# Fitting a nanobody to the tautomerase YusQ

How do you cover a protein surface that mixes exposed charges with only a little hydrophobic area? That is the problem at this site on YusQ, a bacterial tautomerase. Loops rich in acidic residues lie beside the end of a helix, with arginines nearby, and any polar group a binder buries gives up its contacts with water.

The structures and the effects of each mutation all come from computation, not measurement.

Target sequence: MPVVDITVRRGRSRSVLRAIADGVHQALVDQFGIPVEDRFQVIHQKEPHEFIYSPDFLGGPRTEDFVLIRIVVGKDRPVERKHALYRTIAENLTLRAGIDAEDVFILLDSVTVSDLSAAGGRPFNPPHLVTNEEQ

Starting nanobody: EVQLVESGGGLVQAGGSLGLSCSASGLVSSIATMGWYRQAPGKQREFVARININGIIKYADTVKGRFTISRDNAKNTVYLQMNSLKPEDTAVYYCSSGLLRGERYWGQGTLVTVSS

Co-folded model of the target and the binder:
């Protein structure tokens, strides 16, 4: 159910792009308990003039390997789980893709089950079900 | 907790070669990456090359094909072989290590001057 947007500069190999995408998904599995099969990701590859970021605001030095990761999840988590997610993403990208941790920028947003439709225009939250937060 | 010591800087003519080395000591078991950055006068520090513990290597576009990074894991030492040097490669070169948990350490730097 997480939807992930990964933005990178164009020119990375397929294997590097796959390593980045896999690293993000595995972090969601490990830290948020997302089922392995629950995977929706888009990789956006941008020309240099289409991808503008600060070299040193709250981090850096950033390089041409900068990775912007936006994650929308269907359930808010405690802040400690969010911090573990951020840490695990950076570790996975470092180990799997050789991305410097200072080049990893993560934005996490949460929605509720009433905010999504996975298929057919059908509500994800049928009228008699409770949210995951209550369970 | 990690100390980094660079060596090998100096003056070289354009088109020449120079090798840098960097030794890590201290809490070396936590090092995830080692690499090189450089800073020319009046410019921001920029990435040059890095190698992670799994052997994945990255280069800045401006040095690809001319520079080679390698690592001696037994000595916790990283090397930067710089070939086909250009005057724009003139900078202070810094060794850097990134720990798995995001902490980053820097050496004191070594000056490389490429004369035309």

Numbering runs sequentially along each chain rather than following an antibody scheme. Every mutation is in the nanobody, and each candidate is compared with the incumbent, the best design up to that point.

## 1. R104Y

R104Y, in CDR3, gives a large predicted loss. The arginine forms a salt bridge with target D100, whereas the tyrosine variant has no reliably modelled binding position. Tyrosine can donate a hydrogen bond but has no positive charge, which is probably what this aspartate needs. The starting design remains the incumbent.

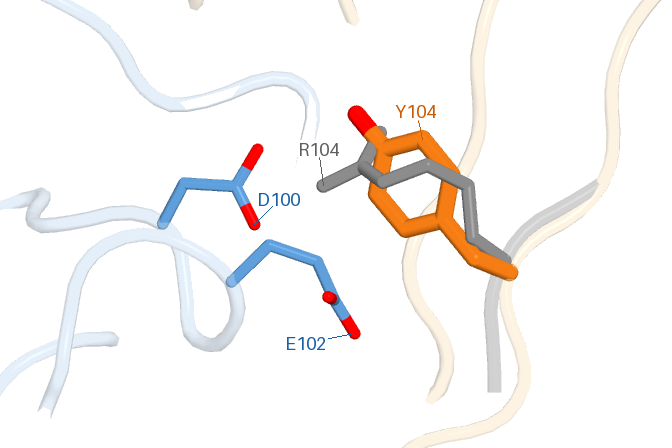
R104Y laid onto the earlier design's pose near target D100 and E102, with the old side chain gray, the new one orange and target residues blue. Dashes in these pictures mark polar contacts in a single prediction; the text goes by what most predictions agree on, which may be fewer bonds.

## 2. T33I

T33I, in CDR1, is predicted to bind better. Threonine only grazes target T94, while isoleucine also brushes target G98, I99 and D100. Nearby, the nanobody's N52 gains packing on target G98, its R50 and K58 settle against target D65, and K58 gives up its contacts with target A97 and G98. The larger nonpolar side chain may fill space and help seat its neighbours. T33I is carried forward.

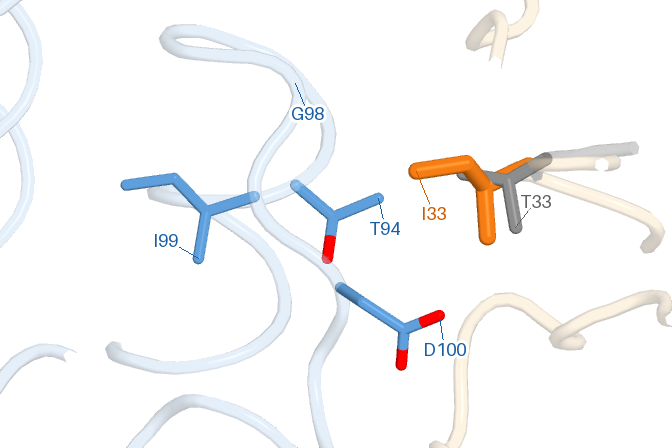
T33I beside target T94, G98, I99 and D100.

## 3. I33A

With I33A, predicted affinity decreases. Alanine keeps none of isoleucine's light contacts. The nanobody's K58 returns to target A97 and G98, but its R50, N52 and I53 lose packing on target D65, G98 and L95, respectively. A methyl group seems too small for this space, so I33 stays.

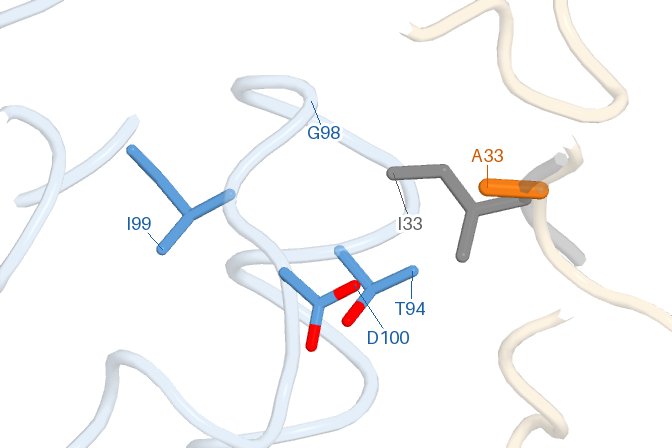
I33A near target T94, G98, I99 and D100.

## 4. R50V

R50V, in CDR2, is predicted to destabilize the complex severely. The arginine packs against target D65, forms a salt bridge with it and hydrogen-bonds to the backbone of target G98. With valine, no dependable arrangement of the complex emerges. A short hydrocarbon can replace neither polar interaction, which likely accounts for the loss. R50 is kept.

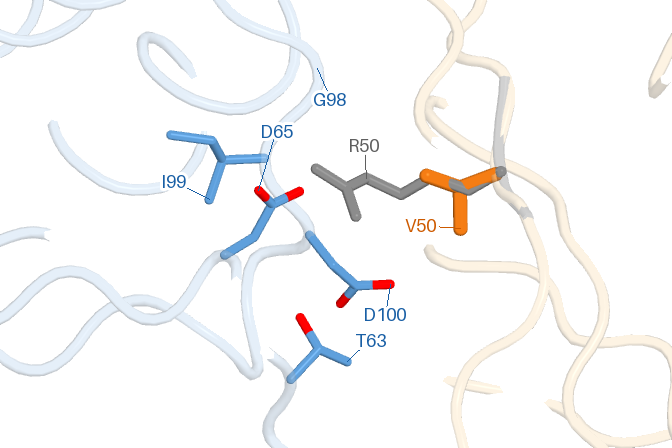
R50V with target T63, D65, G98, I99 and D100.

## 5. K58R

K58R, in CDR2, improves predicted binding. Both side chains form a salt bridge with target D65, and arginine also comes close to the like-charged target R12. The nanobody's I33 now packs on target G98 and its D61 makes a backbone hydrogen bond to target E64, while R50 loses its D65 packing and its bond to the target backbone. These mixed changes offer no clear explanation for the gain. R58 joins I33 in the incumbent.

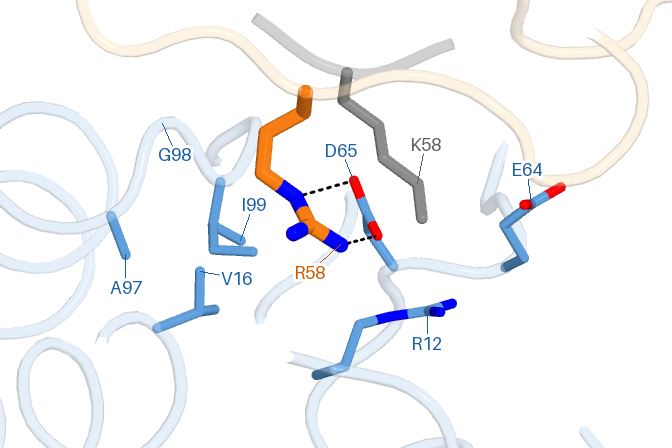
K58R among target R12, V16, E64, D65, A97, G98 and I99.

## 6. R50F

R50F brings a large predicted loss. In the incumbent, this arginine forms salt bridges with both target D65 and D103. Phenylalanine instead packs on target D100, and the nanobody's I33 loses its packing on target G98. Since a large hydrophobe fails as a small one does, bulk alone appears to be no substitute for charge between these aspartates. The incumbent stands.

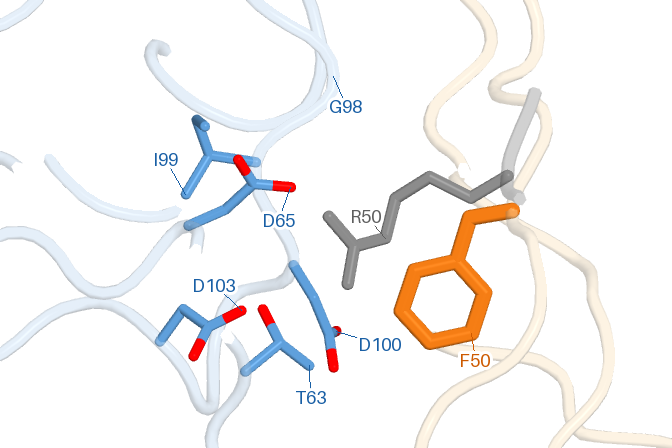
R50F amid target T63, D65, D100 and D103.

## 7. Y59D

Y59D, in CDR2, leaves predicted binding essentially unchanged. Tyrosine and aspartate alike make only glancing contact with target E64. Tolerance of so different a side chain suggests that this position contributes little to the interface. Y59 is retained.

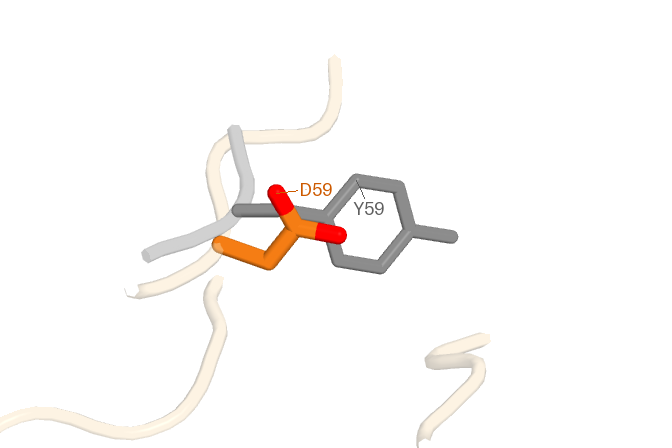
Y59D, with no target residue close enough to be drawn.

## 8. R101F

R101F, in CDR3, is predicted to bind worse. The arginine sits near target R87, a like charge, and phenylalanine packs against that residue instead. This looks like a good trade, so these contacts do not explain the result. One possibility is the lost attraction to target E91, with which R101 forms a salt bridge in the starting model. R101 stays.

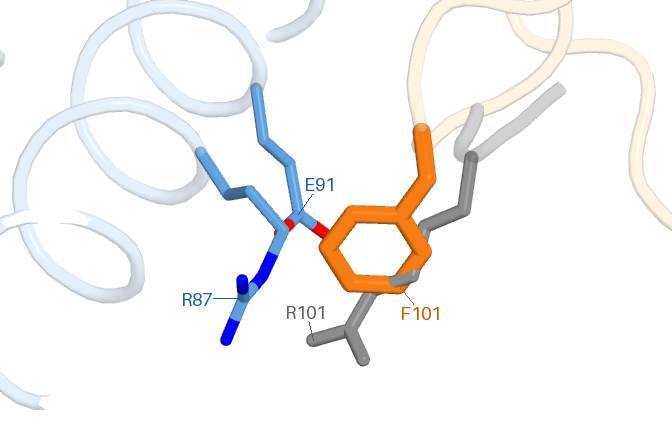
R101F next to target R87 and E91.

## 9. I33R

I33R reduces predicted binding. Isoleucine packs on target T94 and G98 in the incumbent, whereas arginine lies against target D100 and forms a salt bridge with it. The nanobody's R50 regains its hydrogen bond to the target G98 backbone, but I56 loses contact with target A97. The new ion pair apparently does not repay the lost packing, and position 33 seems best suited to a medium-sized hydrophobe. I33 is kept.

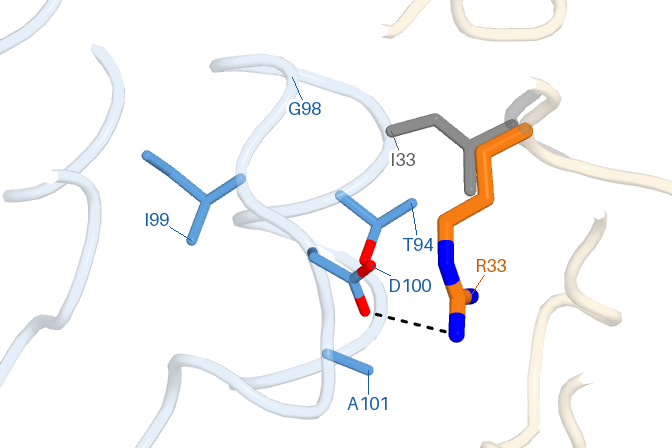
I33R beside target T94, G98, I99, D100 and A101.

## 10. R50P

For R50P, predicted affinity decreases sharply. The salt bridges to target D65 and D103 disappear, and proline makes no lasting contact. The framework shifts too: nanobody Y37 leaves target P61, F47 moves from target T63 to D65, and E46 approaches the like-charged target E64. Proline may distort the strand, but the missing positive charge is common to all three replacements and is the simpler explanation. R50 remains.

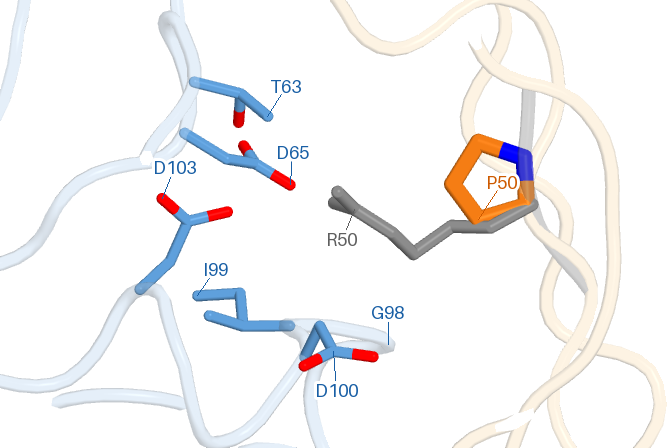
R50P near target T63, D65, D100 and D103.

## 11. R104L

R104L is predicted to bind far worse. The salt bridge to target D100 is removed, and the complex cannot be modelled with confidence. Aliphatic and aromatic replacements now give the same result, supporting the inference that this position needs its charge. The incumbent keeps R104.

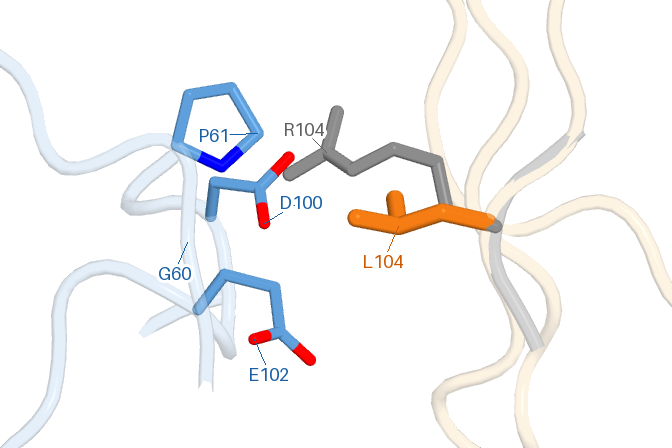
R104L laid onto the earlier design's pose near target G60, P61, D100 and E102.

## 12. G98R

G98R, in the nanobody's CDR3, is predicted to stabilize the complex. Glycine has no consistent contact with the target. Arginine forms salt bridges with target D100 and E102 and packs against the latter, while nanobody L100 and R101 gain packing on target T94 and R87, respectively. Unlike I33R, this mutation adds a charge without giving up an existing side-chain contact, which may be why it helps. R98 is carried forward.

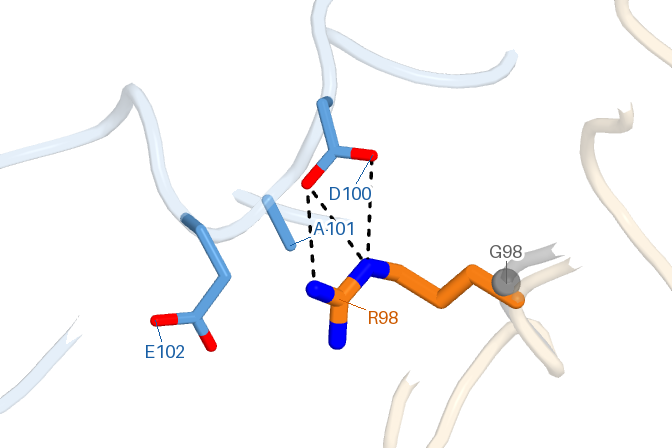
Nanobody G98R beside target D100, A101 and E102.

## 13. L100F

L100F, in CDR3, results in a predicted loss. Leucine rests on target E91, T94 and L95, spanning a turn of the helix, while phenylalanine retains only L95. Both are hydrophobic, so the difference is probably shape, with a flat ring fitting this surface less well than a branched chain. L100 stays.

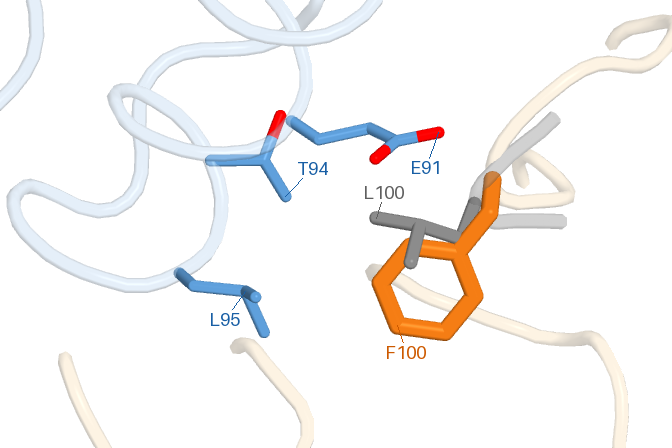
L100F against target E91, T94 and L95.

## 14. A32Y

A32Y, in CDR1, greatly reduces predicted binding. Alanine just skims target T94, and tyrosine packs on target L95. However, nanobody I33, I56 and L100 lose their packing on target G98, A97 and T94, respectively. With all three CDRs affected, the ring may be wedging the nanobody away from the helix. A32 is retained.

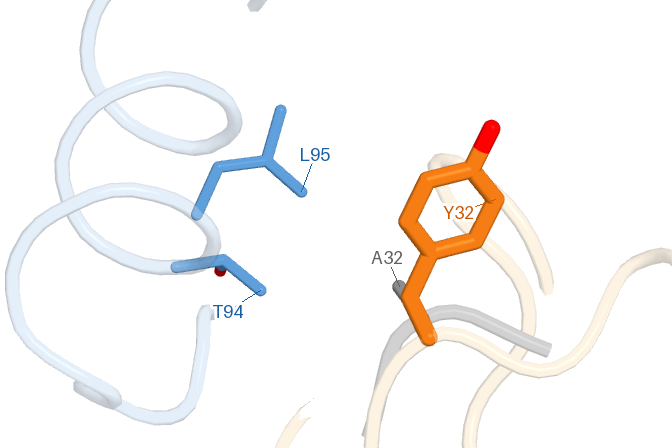
A32Y next to target T94 and L95.

## 15. R58N

R58N makes no appreciable difference to predicted affinity. Asparagine packs on target D65, giving up arginine's salt bridge there and its contact with target G98, but also avoiding the like charge of target R12. Other contacts trade off: nanobody D61 gains a salt bridge with target R9, for example, while I33 loses packing on target G98. Positive charge therefore seems dispensable at position 58. The incumbent keeps R58.

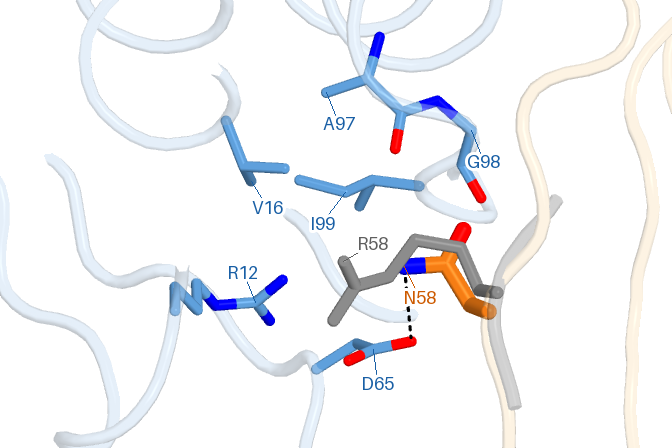
R58N among target R12, V16, D65, A97, G98 and I99.

## 16. R58H

R58H gives a predicted gain. In place of arginine's salt bridge, histidine hydrogen-bonds to target D65 and to the backbone of target A97. It keeps the packing on target G98 and adds packing on target V16 and D65. The compact, mostly neutral ring plausibly avoids repulsion from target R12 while making contacts that asparagine lacks.

Elsewhere, nanobody R50 gains a hydrogen bond to target T63 and I56 packs on target G98, although I33 and R101 lose some packing and K64 approaches target R12. H58 is adopted.

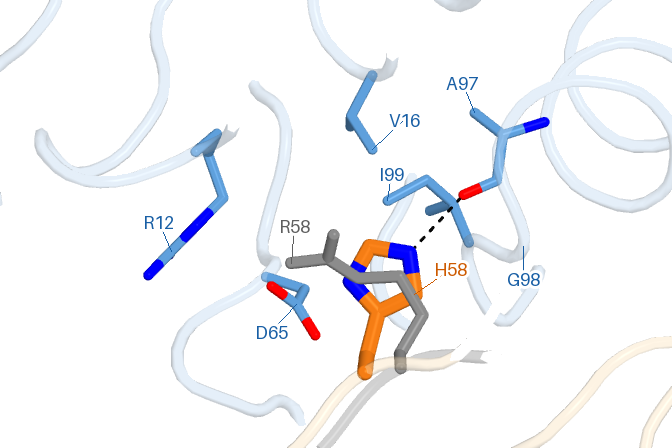
R58H among target R12, V16, D65, A97, G98 and I99.

## The resulting design

The best design overall is T33I+K58H+G98R relative to the start. It has a confidently modelled interface and is predicted to bind far better than the starting nanobody.

Final sequence: EVQLVESGGGLVQAGGSLGLSCSASGLVSSIAIMGWYRQAPGKQREFVARININGIIHYADTVKGRFTISRDNAKNTVYLQMNSLKPEDTAVYYCSSRLLRGERYWGQGTLVTVSS

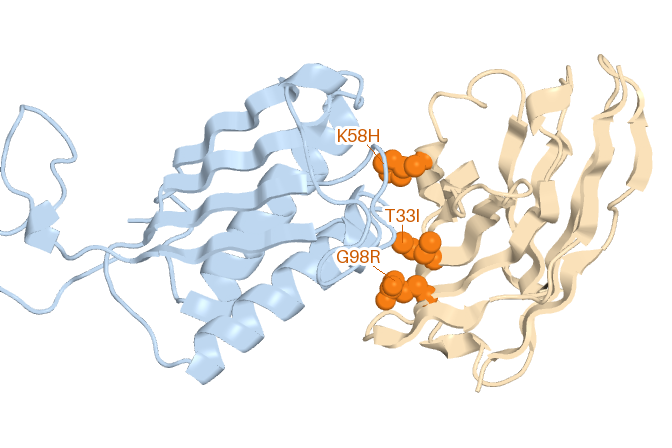
The whole final complex, with the target pale blue, the nanobody pale orange and the side chains that differ from the start as orange spheres.

## What this target wants from a binder

Above all, the predictions favor arginines facing the acidic patch: nanobody R50 against target D65 and D103, R104 against D100, and R98 against D100 and E102. Every replacement tried at 50 or 104 causes a large predicted loss, though lysine is untested. Arginine is also preferred to phenylalanine at nanobody position 101, near target E91.

Around the end of the target helix, they favor a close fit: a small residue at nanobody position 32, isoleucine at 33 and leucine at 100. Position 58 does best with histidine, which both packs and hydrogen-bonds, while 59 tolerates aspartate. Nanobody N52 and N54 hydrogen-bond to the helix backbone, I56 covers target R96 through G98, and Y37 and F47 rest on target P61 and T63, but the importance of these five is untested.

The predictions argue against removing the charge at nanobody positions 50 and 104, placing aromatic rings at 32, 100 or 101, and either shrinking I33 or trading its packing for a salt bridge.